Nanobody mutations at the interface with Cas2

The target is the CRISPR-associated endoribonuclease Cas2 from Pseudomonadota: MSALYLVVISYDIAHPKRLNRVAKVLETAGVRVQKSVFECGLTPDGLIALRLRLRRLINPQEDHILITPVCGRCRYHIQWQGKIPGAPNAPYWIV

The starting nanobody, numbered sequentially along the chain, is the initial template: QVQLVESGGGSVQAGGSLRLSCAASGSVDDINAMGWFRQAPGKEREGVAALIVAILKPYYADSVKGRFTVSLDNAKNTVYLQMNSLKPEDTALYYCAAQRLGRKGLERPSDFDYWGQGTQVTVSA

All structures and binding outcomes here are computed predictions rather than measurements.

Design 1. Problem: The binder's L101, in CDR3, rests against the target's helical K24 and V25. Is there any binding benefit from L to K at position 101? Solution: None; it is a large predicted liability, and the template stands. No reliable pose emerges, probably because a hydrophobic contact gives way to a positive charge beside the target's K24.

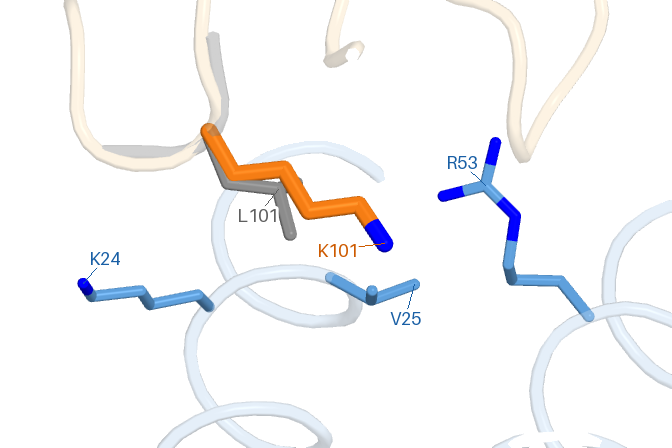
L to K at position 101, overlaid on the earlier pose near K24, V25 and R53, with the old side chain gray, the new one orange and target residues blue. Only one of the repeated predictions is pictured each time, with dashes for its possible hydrogen bonds; only those that persist from model to model count as bonds in the text.

Design 2. Problem: The binder's G105, in CDR3, has no lasting target contact. Quick sanity check on G to K at position 105: gain, loss, or wash? Solution: A predicted gain, and this becomes the template. The lysine only grazes the target's Y92, but the pose shifts: the binder's Y59 and L106 now lie against the target's W93, and its E107 against I94. The benefit may come from this wider grip on the target's C-terminal loop.

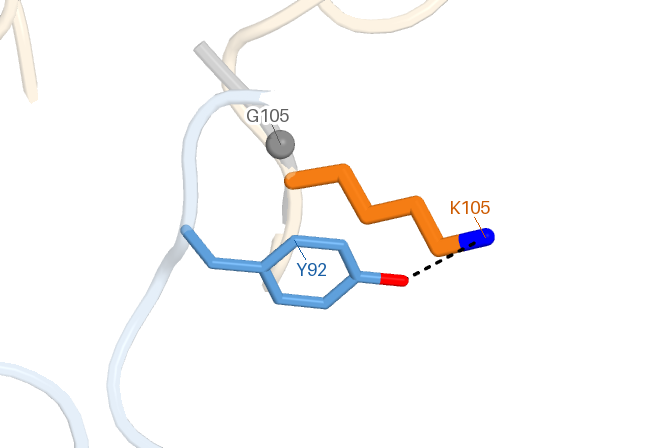
G to K at position 105, with the target's Y92.

Design 3. Problem: In CDR3, the binder's L101 touches the target's V25, while its R103 has no regular partner. Should L to N at position 101 and R to E at position 103 go into the affinity-maturation round? Solution: No; together they seem to undermine predicted binding severely, so the template stays. The complex cannot be modelled with confidence. Losing the hydrophobic leucine is a plausible cause, but the charge reversal could also contribute.

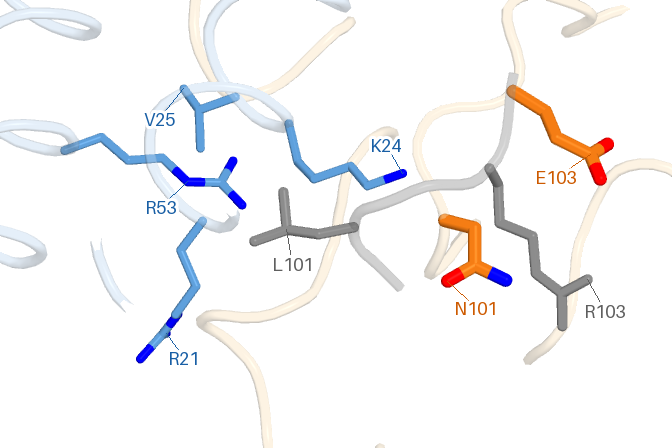
L to N at position 101 and R to E at position 103, with the target's R21, K24, V25 and R53.

Design 4. Problem: The binder's R103 makes no consistent contact with the target. Is binding diminished in the variant with R to Y at position 103 alone? Solution: Yes, predicted binding is diminished, and the template keeps its arginine. The tyrosine merely brushes the target's W93. The contacts do not explain the loss.

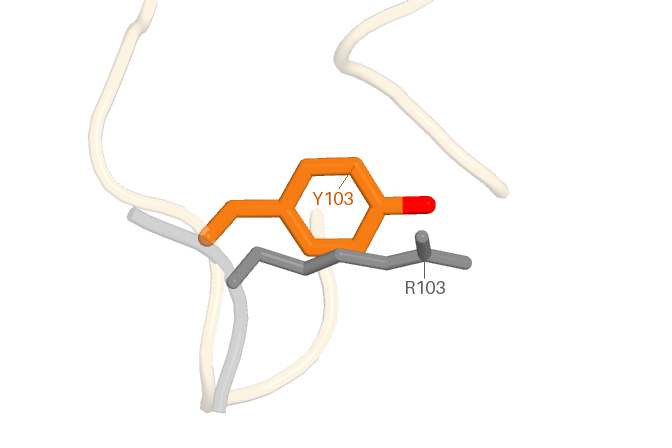
R to Y at position 103, with no target residue near enough to be drawn.

Design 5. Problem: The binder's G102, in CDR3, lightly touches the target's K24. Would G to S at position 102 make the binder better? Solution: Probably not; it looks far worse in the prediction and is dropped. No dependable pose is found. The loop may need a backbone shape that favors glycine, or there may be no room for a side chain so close to the target's helix.

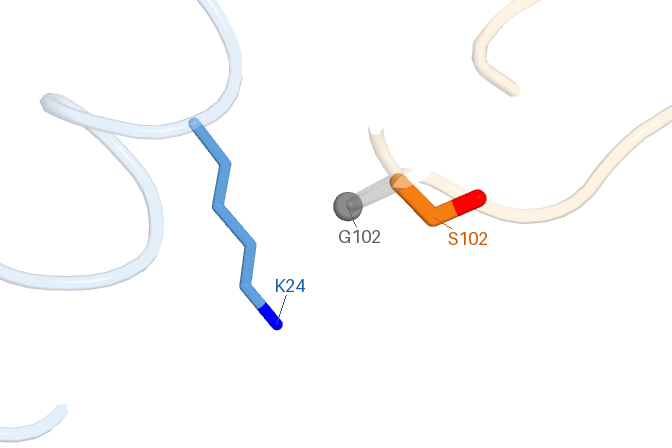
G to S at position 102, with the target's K24.

Design 6. Problem: The binder's A54, in CDR2, shares a backbone-to-backbone hydrogen bond with the target's L50. Is binding preserved, improved, or reduced following A to N at position 54? Solution: Reduced, according to the prediction, so the template is unchanged. The asparagine keeps that bond, meets the target's V25 and R53, and hydrogen-bonds to R53. However, the binder's I31 loses its backbone hydrogen bond to R53. A polar amide may suit this partly hydrophobic spot poorly and disturb the arginine's existing pairing.

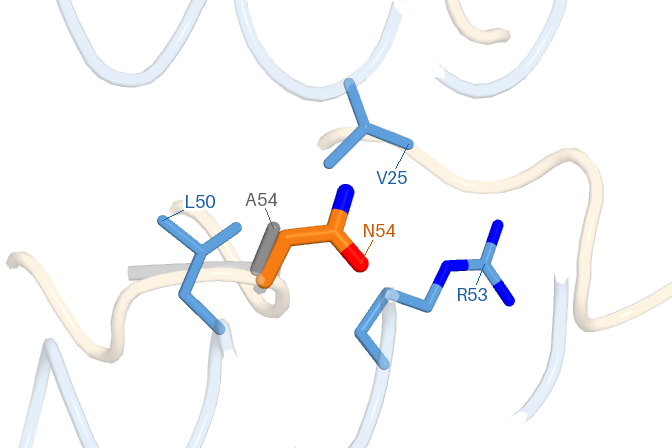
A to N at position 54, with the target's V25, L50 and R53.

Design 7. Problem: The binder's A50, in CDR2, sits against the target's W93, and its R103 has no steady partner. Is there any binding benefit from A to F at position 50 with R to L at position 103? Solution: None; the pair is a major predicted liability and is discarded. The pose becomes uncertain. Phenylalanine might crowd W93, but the effect cannot be separated from the loss of the arginine.

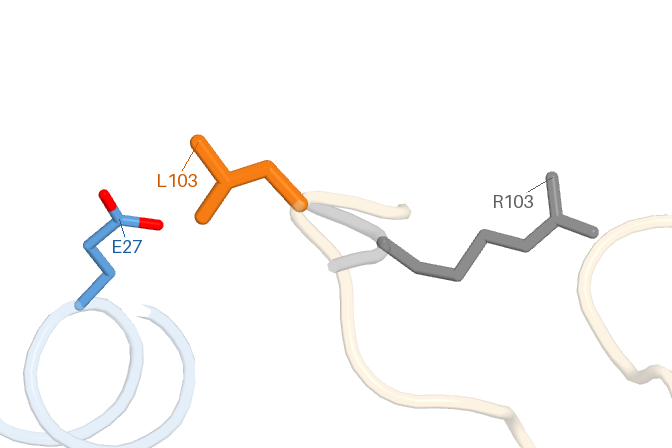
R to L at position 103, with the target's E27.

Design 8. Problem: In CDR1, the binder's D29 lies against the target's R56, forms a salt bridge with it, and makes a backbone hydrogen bond to R53. In CDR2, its L56 contacts the target's D45 and A49. Quick sanity check on D to E at position 29 with L to M at position 56: gain, loss, or wash? Solution: A large predicted loss, leaving the template as it is. No credible pose remains. Both mutations keep the general chemistry but lengthen the side chain, which suggests that exact fit matters at one or both sites.

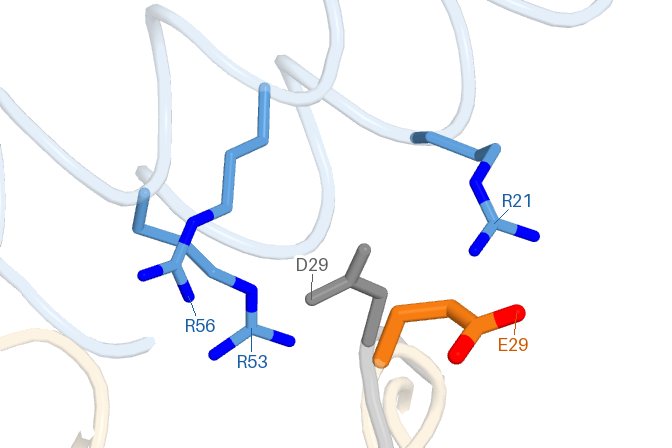
D to E at position 29, with the target's R21, R53 and R56.

Design 9. Problem: The binder's A50 nestles against the target's W93. Should A to L at position 50 go into the affinity-maturation round? Solution: No; it seems to undermine predicted binding, and alanine stays. The leucine finds no stable contact, while the binder's L106 and E107 let go of the target's W93 and I94. Added bulk probably displaces the target's loop, which would also fit the design containing phenylalanine here.

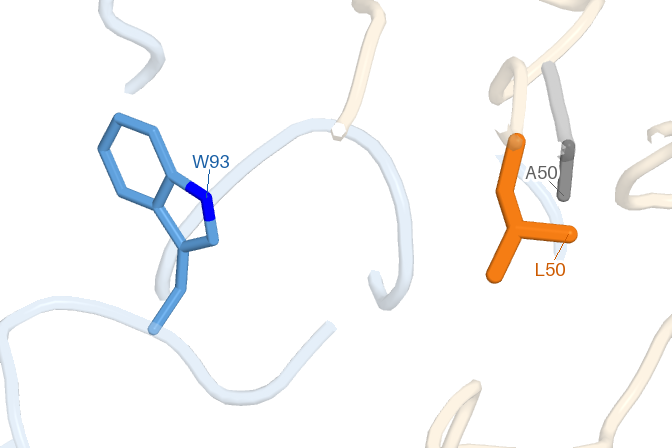
A to L at position 50, with the target's W93.

Design 10. Problem: The binder's I52, in CDR2, contacts the target's P91. Its E107, in CDR3, leans on the target's I94 and hydrogen-bonds to that residue's backbone. Is binding diminished in the variant with I to L at position 52 and E to R at position 107? Solution: No; predicted binding is enhanced, and both mutations enter the template. The leucine reaches the target's T28 as well as P91, and the arginine lies along W93 and V95. Broader packing may outweigh the lost hydrogen bond, though neither mutation can be credited alone.

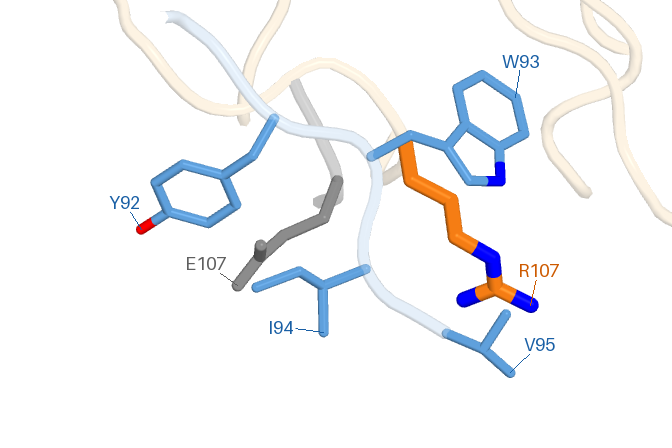
E to R at position 107, with the target's Y92, W93, I94 and V95.

Design 11. Problem: In the current template, the binder's K105 rests on the target's Y92. Would K to T at position 105 make the binder better? Solution: Probably not; its modelled binding looks worse, so lysine is retained. Threonine hardly reaches Y92, and the binder's R107 leaves the target's V95, although its K104 gains a salt bridge with the target's E27. Lysine's long chain may support the hold on this loop better than threonine or glycine can.

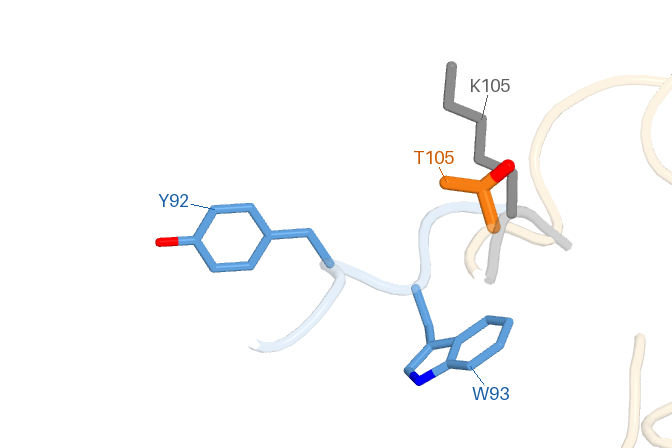
K to T at position 105, with the target's Y92 and W93.

Design 12. Problem: The binder's N32, in CDR1, hydrogen-bonds to the target's T28. Is binding preserved, improved, or reduced following N to F at position 32? Solution: Sharply reduced in the prediction, and the template stands. There is no trustworthy pose. A phenyl ring cannot replace the amide's hydrogen bond and is probably too large for the space.

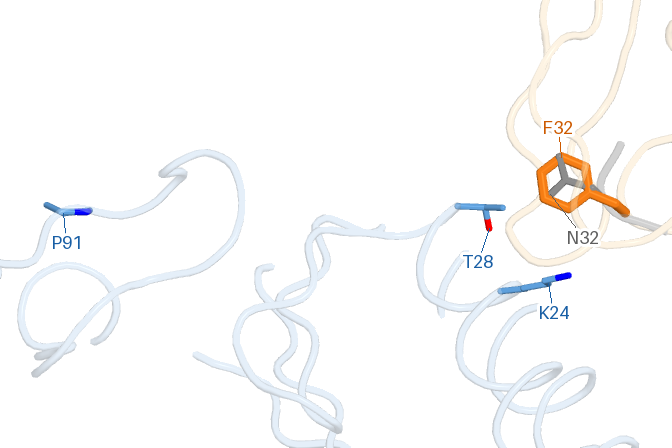
N to F at position 32, with the target's K24, T28 and P91.

Design 13. Problem: The binder's L106, in CDR3, fits against the target's P91, Y92 and W93, with a backbone-to-backbone hydrogen bond to Y92. Is there any binding benefit from L to N at position 106? Solution: None; it is a heavy predicted liability and is left out. The asparagine holds no steady contact, and the binder's K105 and R107 lose the target's Y92 and V95. The bridge from the binder's K104 to the target's E27 appears again. Leucine probably serves as a hydrophobic anchor among these rings, steadying its neighbours too.

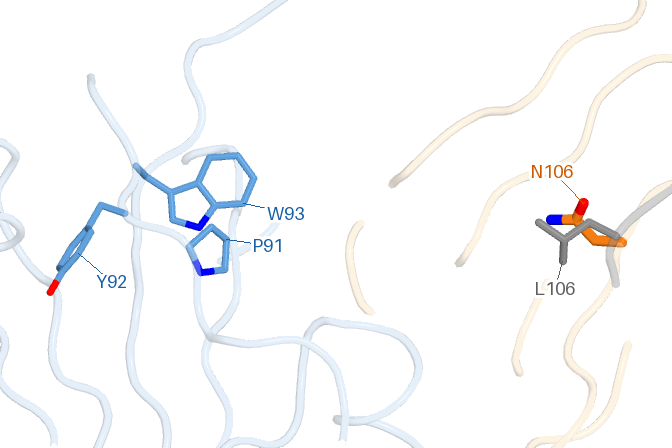
L to N at position 106, with the target's P91, Y92 and W93.

Design 14. Problem: The binder's Y59, in CDR2, lies against the target's W93. Quick sanity check on Y to L at position 59: gain, loss, or wash? Solution: A predicted loss, so tyrosine remains. The leucine touches the target's V95 instead. The binder's K105 loses the target's Y92, while its K104 again pairs with E27. A broad aromatic ring seems a better partner for tryptophan than a smaller aliphatic group.

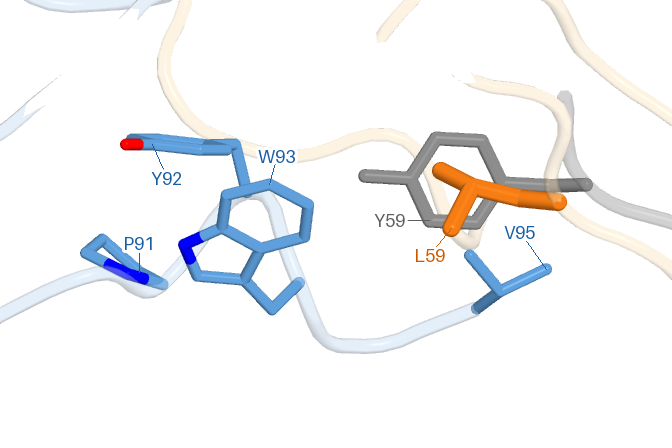
Y to L at position 59, with the target's P91, Y92, W93 and V95.

Design 15. Problem: The binder's L52 spans the target's T28 and P91. Should L to N at position 52 go into the affinity-maturation round? Solution: No; it seems to undermine predicted binding badly, and the template keeps leucine. The asparagine hydrogen-bonds to both the side chain and backbone of T28, but the P91 contact goes, as does that of the binder's R107 with the target's V95. Nonpolar packing apparently matters more here than added hydrogen bonds.

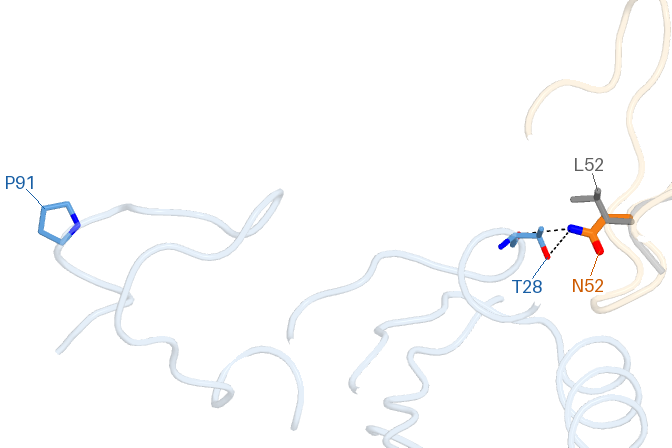
L to N at position 52, with the target's T28 and P91.

Design 16. Problem: The binder's A54 engages the target's L50 through a backbone hydrogen bond. Is binding diminished in the variant with A to M at position 54? Solution: Yes, predicted binding is greatly diminished, and the mutation is not kept. Methionine preserves the bond and adds packing against the target's V25, T28 and R53. These contacts do not explain the drop, though the long side chain may fit only with strain.

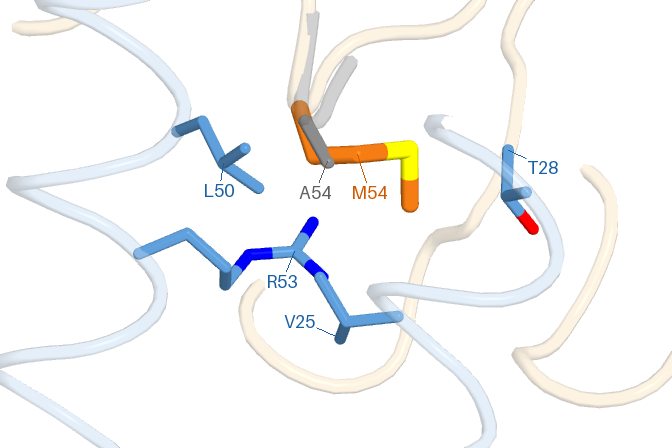
A to M at position 54, with the target's V25, T28, L50 and R53.

Design 17. Problem: The binder's L101 covers the target's K24 and V25. Would L to D at position 101 make the binder better? Solution: Probably not; it looks much worse in the prediction, and leucine stays. No convincing pose forms, even though aspartate could in principle pair with K24. With both charges faring poorly, as does the design containing asparagine, the site appears to need hydrophobic contact.

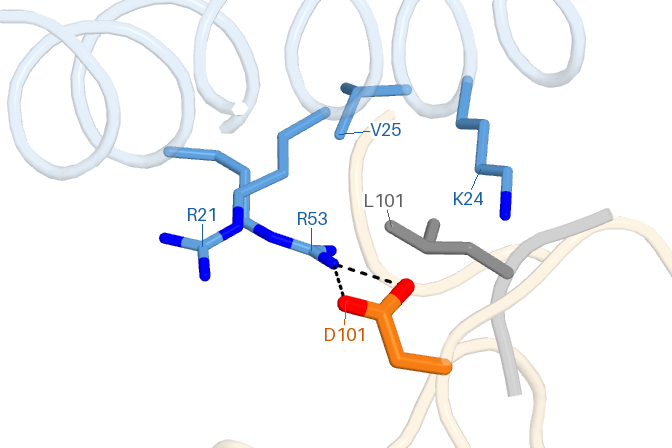
L to D at position 101, with the target's R21, K24, V25 and R53.

Design 18. Problem: The binder's V53, in CDR2, skims the target's A49 and R53, and its G102 skims the target's K24. Is binding preserved, improved, or reduced following V to G at position 53 with G to I at position 102? Solution: Strongly reduced in the prediction, so neither is adopted. The binder cannot be placed reliably. The earlier serine design makes position 102 a suspect, but removing the valine might also loosen CDR2.

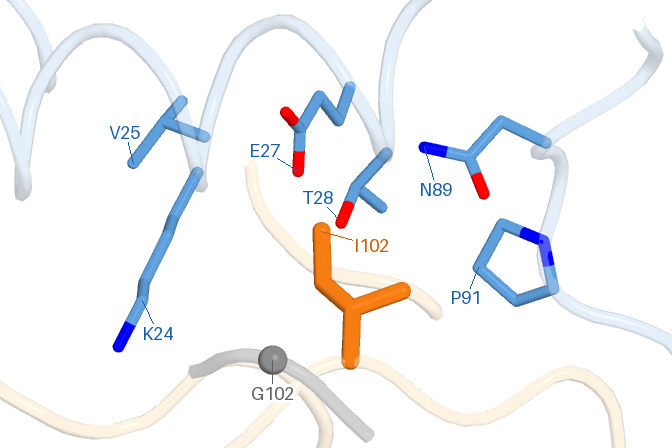
G to I at position 102, overlaid on the earlier pose near the target's K24, V25, E27, T28, N89 and P91.

Design 19. Problem: The binder's A54 still has its backbone hydrogen bond to the target's L50. Is there any binding benefit from A to V at position 54? Solution: Yes, a predicted benefit, and this becomes the template. Valine keeps the bond and settles against the target's V25, T28 and R53. The binder's K104 gains the salt bridge with the target's E27, while its I55 loses contact with L50. Methionine touches the same residues, so the likely difference is fit: valine is compact and, unlike asparagine, nonpolar.

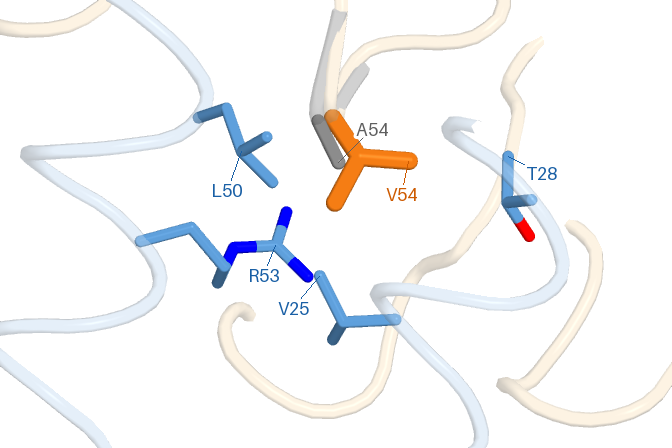
A to V at position 54, with the target's V25, T28, L50 and R53.

The best design overall carries I to L at position 52, A to V at position 54, G to K at position 105 and E to R at position 107. Its predicted binding is far better than the starting design's, with moderate confidence in the modelled interface.

Its sequence is: QVQLVESGGGSVQAGGSLRLSCAASGSVDDINAMGWFRQAPGKEREGVAALLVVILKPYYADSVKGRFTVSLDNAKNTVYLQMNSLKPEDTALYYCAAQRLGRKKLRRPSDFDYWGQGTQVTVSA

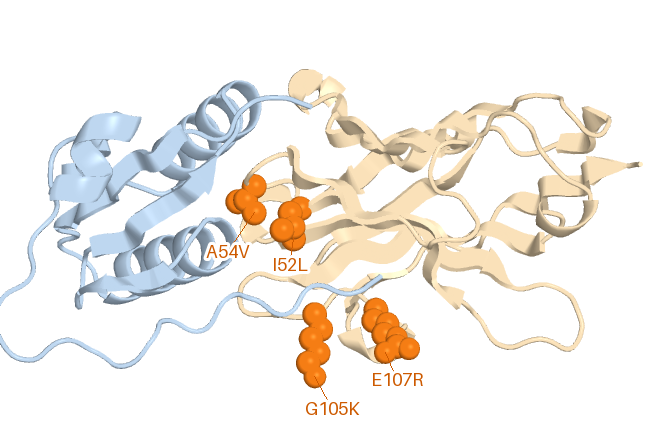
The final complex, with the target pale blue, the binder pale orange and the side chains that differ from the start as orange spheres.

On the target's helices, the predictions favor close-fitting hydrophobic side chains: the binder's L101 against K24 and V25, L52 against T28, and a compact V54 among V25, T28 and R53. The binder's I55 and L56, not tested singly, extend this patch to the target's A29, L42, D45 and A49. Polar contacts complete it, with the binder's D29 and D30 pairing with the target's R56 and R21, N32 bonding to T28, and the I31 backbone to R53. The bridge from the binder's K104 to the target's E27 also occurs in poorer designs, so it is no guide by itself.

On the target's C-terminal loop, the predictions favor an aromatic Y59 and a hydrophobic L106 against W93, with the long side chains of the binder's K105 and R107 along the target's Y92, I94 and V95. They also favor keeping the binder's G102 and R103. They weigh against bulk at binder positions 32 and 50, a long or polar side chain at 54, and trading the leucines at 52, 101 or 106 for polar residues, even where new hydrogen bonds form.